# Shaping a nanobody against an LprI domain from Burkholderia ambifaria

A tryptophan in a loop beside several helices was the most distinctive residue of the site studied here. It belonged to a lysozyme inhibitor LprI N-terminal domain-containing protein from Burkholderia ambifaria, and the binder was a nanobody of 122 residues. All structures and binding effects were computed and would need confirmation by experiment.

Target sequence: MAALVFIIFNHWQVFAASISDDAFERCLARTQKDRLSCESDCGLILQGCYEEGISEATEKSDVLQSKIASKSGGACSTLASVYIEDAKVMERDISRRAALLPGWVASELSLNFARQRLSNLRAIEKSCRQLK

Starting nanobody: QVQLVESGGGLVQAGGSLRLSCAASGSTSNILLMGWYRQAPGKQRELVAVILRSGKTFYADSVEGRSTISSDNAKNTVYLQLSSLKPEDTAVYYCNAEVPSPRLPFSVEFYWGQGTQVTVSS

In silico complex, binder last:
Amino acid sequence: MAALVFIIFNHWQVFAASISDDAFERCLARTQKDRLSCESDCGLILQGCYEEGISEATEKSDVLQSKIASKSGGACSTLASVYIEDAKVMERDISRRAALLPGWVASELSLNFARQRLSNLRAIEKSCRQLK
Amino acid sequence: QVQLVESGGGLVQAGGSLRLSCAASGSTSNILLMGWYRQAPGKQRELVAVILRSGKTFYADSVEGRSTISSDNAKNTVYLQLSSLKPEDTAVYYCNAEVPSPRLPFSVEFYWGQGTQVTVSS
């Protein structure tokens, strides 16, 4: 859809950032009308946006891990793999505990975990690229 | 509970500018996003602009390039700067806040202001 692309010149004022926004923020924009006009269980639409954001960040992390494994020496490949493994273990334990808390704590934290994991992998990739 | 109060509407000539303000009070810490909507006589309420807690913004196509939404977190206030105004921008402008429930999962609340009239003469 042309409106989703926002790459037409007259959309640059949405702060090109909307084009670079992650899936969570794009989903918020895309589903705004639906969330506002929803008759019941409207938070499920919002939860779907959290899930899209988590999925995109996770997919990007998996792609980046593969890039590091294919383009970096063994030490860097191991660092990325160990980081991801350890992060997922910690994230799983904390998310289980957060699910017992009220409101949106679990969803917010899960999104933050996925975003942070991607951010840290980008830092690893950058540092490892400089060693080549 | 969140209360929203709009101000800044009025009569302006085509090509002119206005800045609308929306002051939020009450339990504002859980606001996920705030937005501006407008409703012209006989039309459905439509989105104008949204600003997220993160500061990211989204705009409707109809006001693209002619509006800027911003926030002053110290004052719990969101602004909508309208420029190059056209007669078709004439509407009541409403501020809205989307607040995920602090207690119930998968529950959201929406709060609306009273509206402020913008009238653009040709």

Residues are numbered sequentially along each chain, without an antibody numbering scheme. Every edit was made in the binder, and each variant was built on and compared with the template, the best design up to that point.

At the start, the binder's CDR3 loop lay across target W104 and the helical stretch from C42 to Q47, while CDR2 faced the acidic target residues D21 and E25. Binder Y37 hydrogen-bonded to target Q32, and binder E98 formed a salt bridge with target R35.

## CDR3 and the patch around target L46

The first variant was Y59→W/P102→E/P105→R. Y59, in CDR2, had no steady contact, while the two CDR3 prolines grazed the target loop at P102 and G103. Here the edits raised predicted binding, and the variant became the template. The pose shifted, binder R105 hydrogen-bonded to the backbone of target A99, and binder F106 reached target W104, although a backbone hydrogen bond from binder R103 was lost. Removing the prolines may have let CDR3 settle better, but no edit could be credited individually.

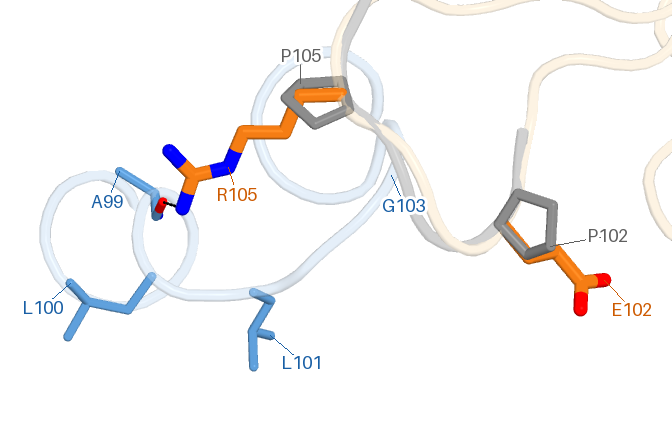
P105→R and P102→E beside target A99, L100, L101 and G103, with old side chains gray, new ones orange and target residues blue. Each close-up shows one of several predicted models, with close polar atoms joined by dashes; the discussion ignores those that don't recur across predictions.

V108→L enlarged a CDR3 side chain that rested against target C42 and L46. With leucine in the sequence, the expected affinity was about the same, and the template was kept. The leucine reached target R35 but left C42, apparently trading one contact for another.

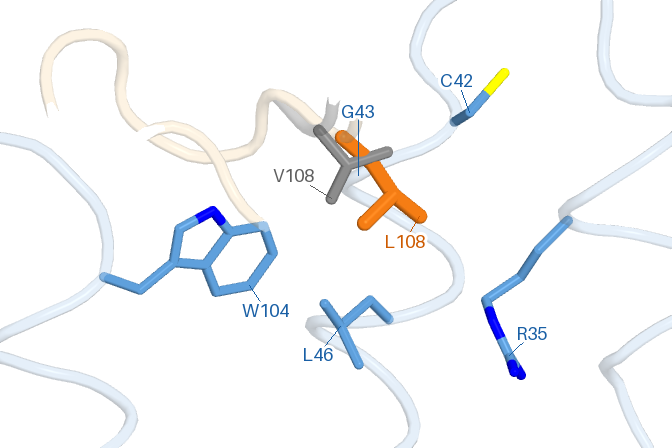
V108→L with target R35, C42, G43, L46 and W104.

L32→E/S101→E/L104→I altered a CDR1 leucine that lay against target L46 and two CDR3 residues that skimmed target G103 and W104. Set against the template, its predicted binding was judged far worse. In a shifted pose, binder E32 met target L28 and came close to the like charge of target E108. Repulsion and the cost of placing a carboxylate among leucines were plausible causes, though the other edits could have contributed.

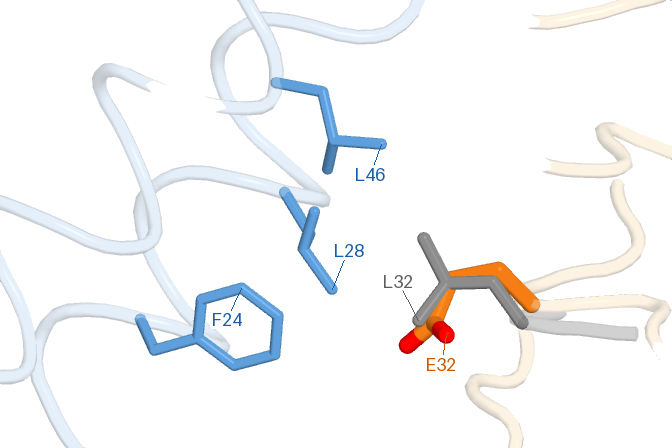
L32→E with target F24, L28 and L46.

## CDR2 and the flank around target E25

F58→Y added a hydroxyl to a CDR2 ring that contacted target A29. In the modelled complex, the variant bound about as favorably as the template and was not adopted. The tyrosine also touched target E25, but its hydroxyl found no hydrogen-bond partner.

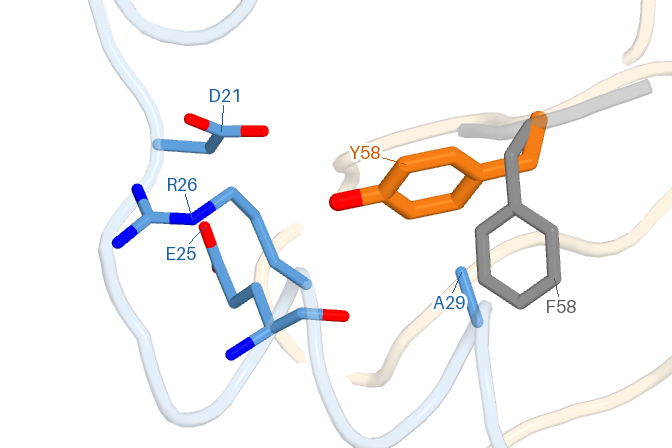
F58→Y with target D21, E25, R26 and A29, the old binder laid onto the new pose.

L52→A shortened a CDR2 side chain that sat against target E25 and L28. This edit lowered predicted binding, so leucine stayed. Alanine only brushed E25, the pose moved, and binder K56 lost its salt bridge to E25. The leucine's bulk probably both covered target L28 and steadied CDR2.

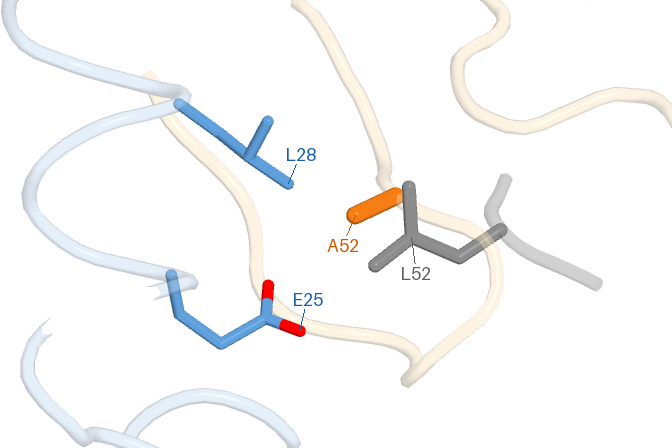
L52→A with target E25 and L28.

W59→Y/E102→P/L104→E restored two starting residues and put a charge in CDR3. Binder W59 had grazed target Q13, and the other two had lightly touched the target's tryptophan loop. With these edits in place, computed affinity was essentially unchanged, and the template stood. The pose shifted, Y59 had no steady contact, and the CDR3 pair remained peripheral. This pointed indirectly to P105→R as the source of the earlier gain, without isolating it.

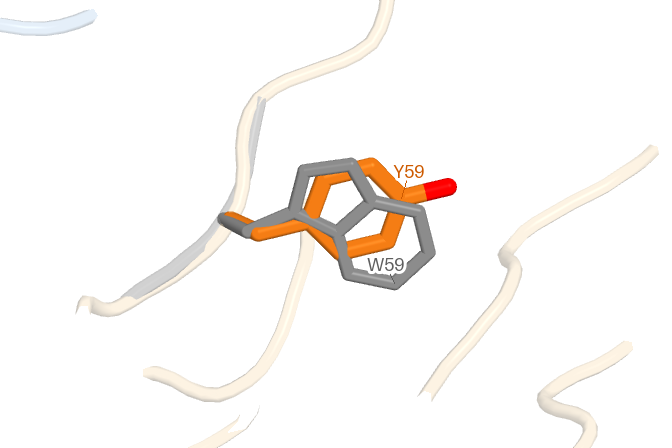
W59→Y, with the old binder laid onto the new pose and no target residue close enough to be drawn.

## CDR3 along the tryptophan loop

W59→Y/L104→I/F106→L combined edits at those marginal positions 59 and 104 with one at binder F106, which contacted target L44, Q47 and W104 and made a backbone hydrogen bond to G43. Its predicted binding was judged equivalent, and it was set aside. Leucine kept target Q47 and W104 but gave up L44 and the hydrogen bond, suggesting that a smaller hydrophobic group could suffice. Binder R105 also lost its bond to target A99 without evident cost.

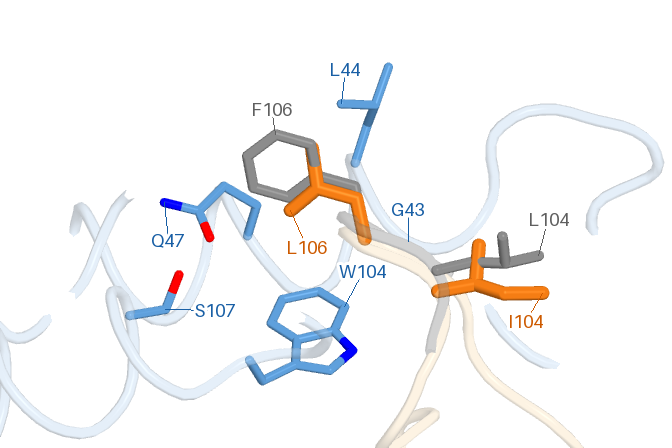
F106→L and L104→I with target G43, L44, Q47, W104 and S107.

W59→Y/R103→Y/F106→L repeated two of those edits and replaced binder R103, which by then only skirted target P102 and G103. In the model it bound about as well as the template, which was retained. Despite a shift in pose, binder L106 again met target Q47 and W104, and Y103 stayed at the margin, where side-chain identity seemed to matter little.

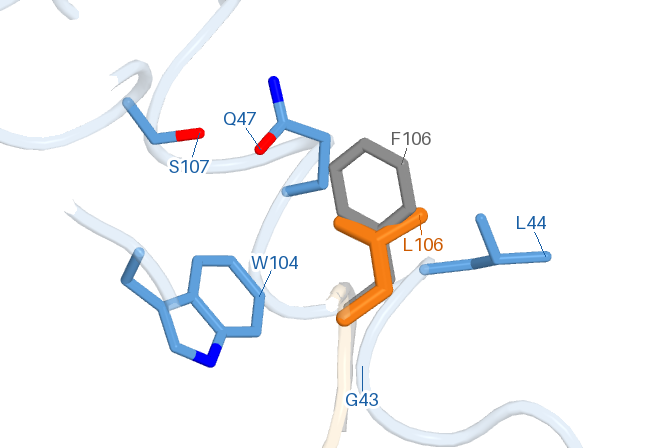
F106→L with target G43, L44, Q47, W104 and S107.

S107→G removed the side chain from a CDR3 residue whose backbone hydrogen-bonded to target W104. The edit kept predicted binding steady and was not taken up. The bond survived, as it needed no serine hydroxyl. As the pose moved, binder F106 settled against target G43, while binder V108 lost target C42 and L46.

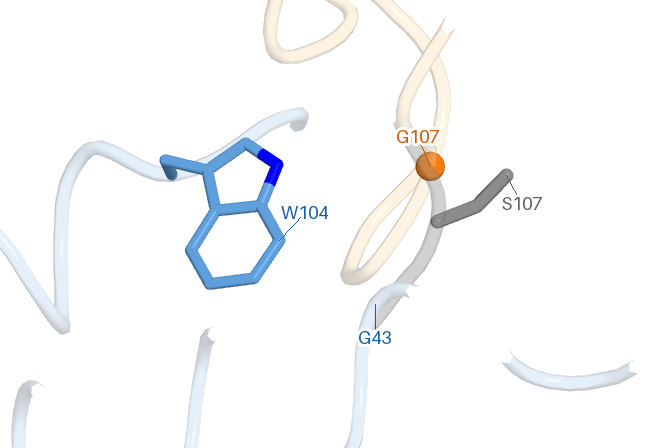
S107→G with target G43 and W104.

W59→Y/P100→V/S101→E changed peripheral W59, the CDR3 proline resting on target W104, and the neighboring serine that skimmed the same loop. Once these edits were present, expected affinity was far lower, and the variant was dropped. Valine still touched target W104, but the pose shifted and the salt bridge from binder K56 to target E25 broke. These contacts hardly explained so large a loss. The proline may have shaped CDR3, although S101→E, shared with the earlier steep decline, was also suspect.

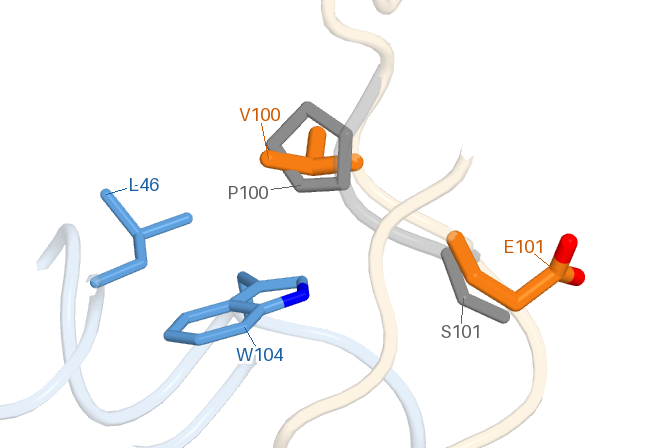
P100→V and S101→E with target L46 and W104.

## The two flanks of the site

F58→Y/S107→G/V108→L joined three edits already tried singly, at binder residues contacting target A29, W104 and the C42/L46 pair, respectively. Its predicted binding was judged better, and it became the template. Binder Y58 now hydrogen-bonded to target D21, G107 kept the backbone bond to target W104, and L108 spanned target R35, C42, G43 and L46. Since each edit had been neutral alone, the gain appeared cooperative. Perhaps glycine's flexibility helped the larger leucine to seat itself.

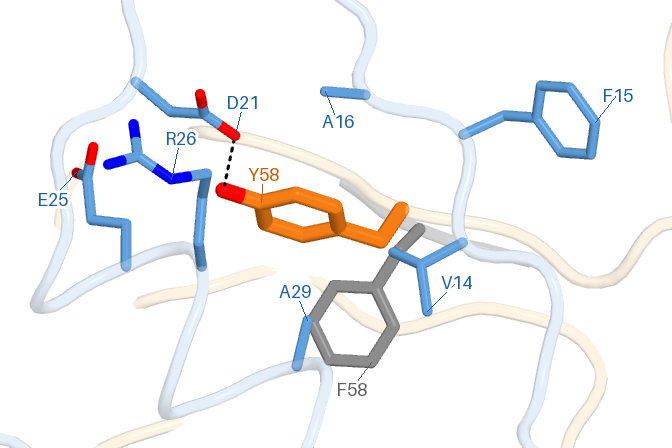
F58→Y with target V14, F15, A16, D21, E25, R26 and A29.

F106→D replaced the CDR3 ring lying across target G43, L44, Q47 and W104. In the modelled complex, this variant bound less favorably than the template and was rejected. Aspartate made only faint contact, and binder L108 lost target G43. A short, charged group probably could not cover a surface that phenylalanine and leucine had both suited.

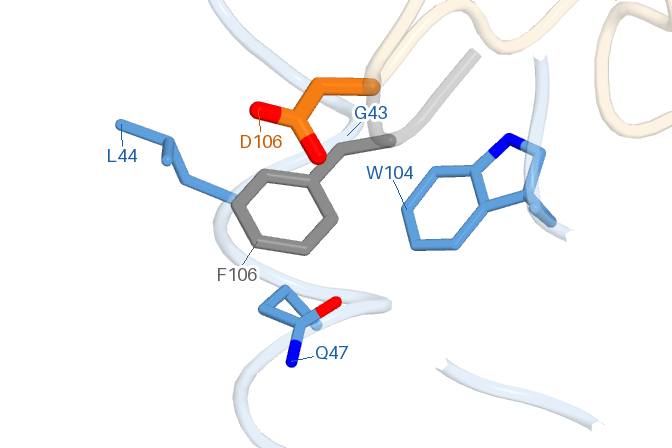
F106→D with target G43, L44, Q47 and W104.

W59→Y was then tested alone, removing the tryptophan that grazed target Q13. It left predicted binding about level, and W59 remained. Tyrosine again made no steady contact, consistent with a position outside the working interface.

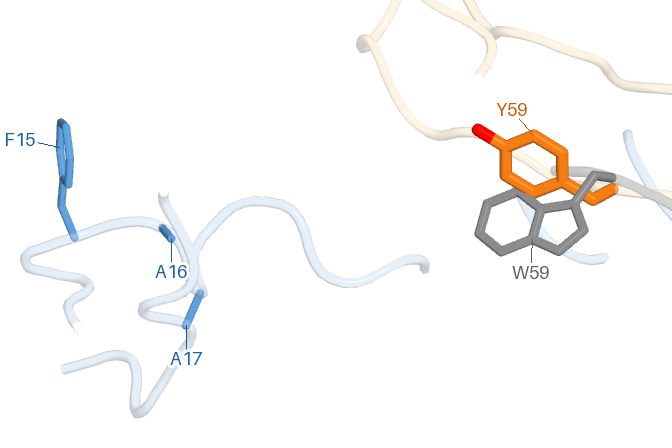
W59→Y with target F15, A16 and A17.

R103→K exchanged one positive side chain for another in CDR3, where the arginine lightly touched target P102 and G103. With lysine present, computed affinity was much the same, and the template was kept. The pose shifted, but lysine was equally marginal, so the guanidinium group had apparently contributed little.

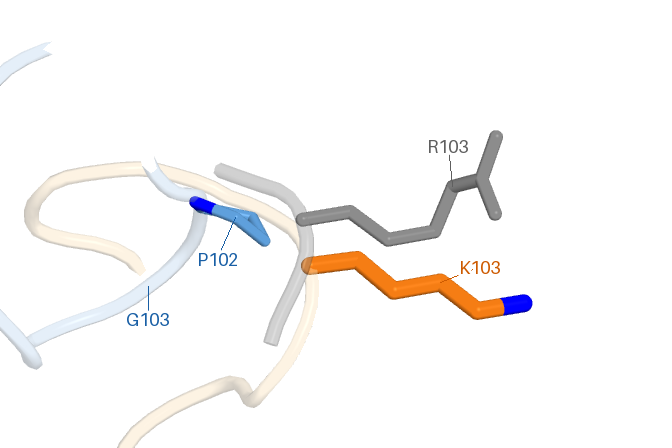
R103→K with target P102 and G103.

## The face around target Q32 and L36

L33→K/R105→K/F110→Y altered a CDR1 leucine against target Q32, the arginine now only brushing target A99 and G103, and a CDR3 ring against target R35 and L36. Its predicted binding was judged far worse, and it was discarded. The complex could not be modelled reliably, so no new contacts could be assigned. A lysine or hydroxyl may have been costly to bury in this face, but the edits were never separated.

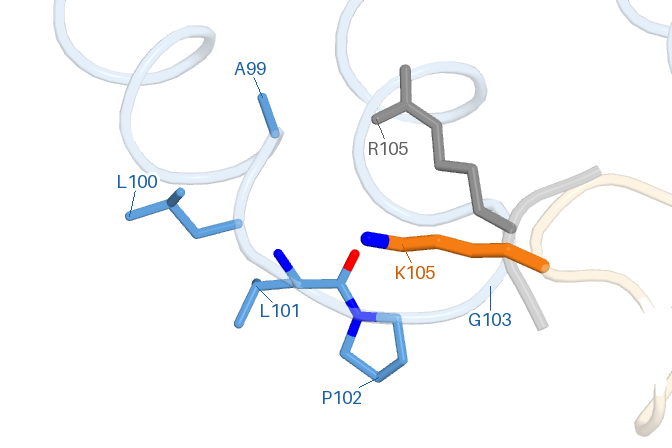
R105→K with target A99, L100, L101, P102 and G103, the variant laid onto the earlier design's pose.

N96→T changed a residue at the base of CDR3 that lightly touched target Q32 and L36. In the model, the variant bound more favorably than the template and replaced it. Threonine merely grazed target L36, so direct contacts did not explain the gain. Its β-branched side chain may have stabilized the strand leading into CDR3.

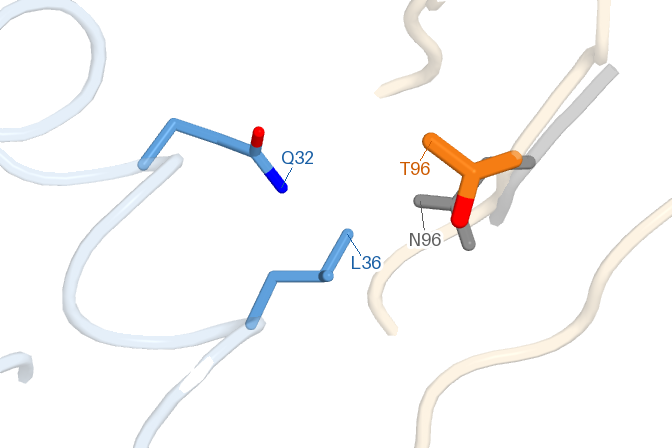
N96→T with target Q32 and L36.

## What the target asks of a binder

That variant was the best overall. It carried F58→Y/Y59→W/N96→T/P102→E/P105→R/S107→G/V108→L, had a confidently modelled interface, and was predicted to bind far better than the starting nanobody.

Final nanobody: QVQLVESGGGLVQAGGSLRLSCAASGSTSNILLMGWYRQAPGKQRELVAVILRSGKTYWADSVEGRSTISSDNAKNTVYLQLSSLKPEDTAVYYCTAEVPSERLRFGLEFYWGQGTQVTVSS

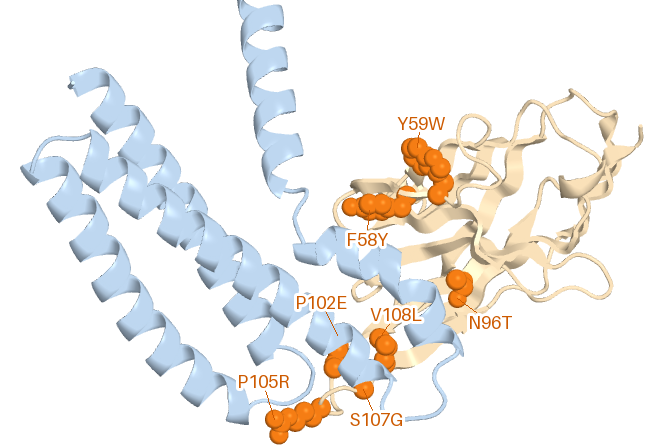
The final complex, with the target pale blue, the binder pale orange and side chains that differ from the start as orange spheres.

The predictions favored hydrophobic coverage of the target's helices and tryptophan. Binder position 106 needed a sizeable nonpolar side chain against target Q47 and W104, and position 52 was better served by leucine than alanine against target E25 and L28. Tyrosine at 58, glycine at 107 and leucine at 108 were favored as a set, and threonine was preferred to asparagine at 96.

Binder L32, L33, P100, F110 and W112 completed the nonpolar surface. Polar anchors joined binder Y37 to target Q32, E98 to target R35, R53 to target E108 and S54 to target E25, though none was tested by an edit. Binder R105 seemed worth keeping, while positions 59 and 102 to 104 tolerated the substitutions tried in otherwise similar designs.

The predictions argued against shrinking binder L52 or placing aspartate at 106. With less certainty, because the edits came in groups, they also disfavored acidic residues at 32 and 101, loss of the proline at 100, and more polar side chains at 33 and 110.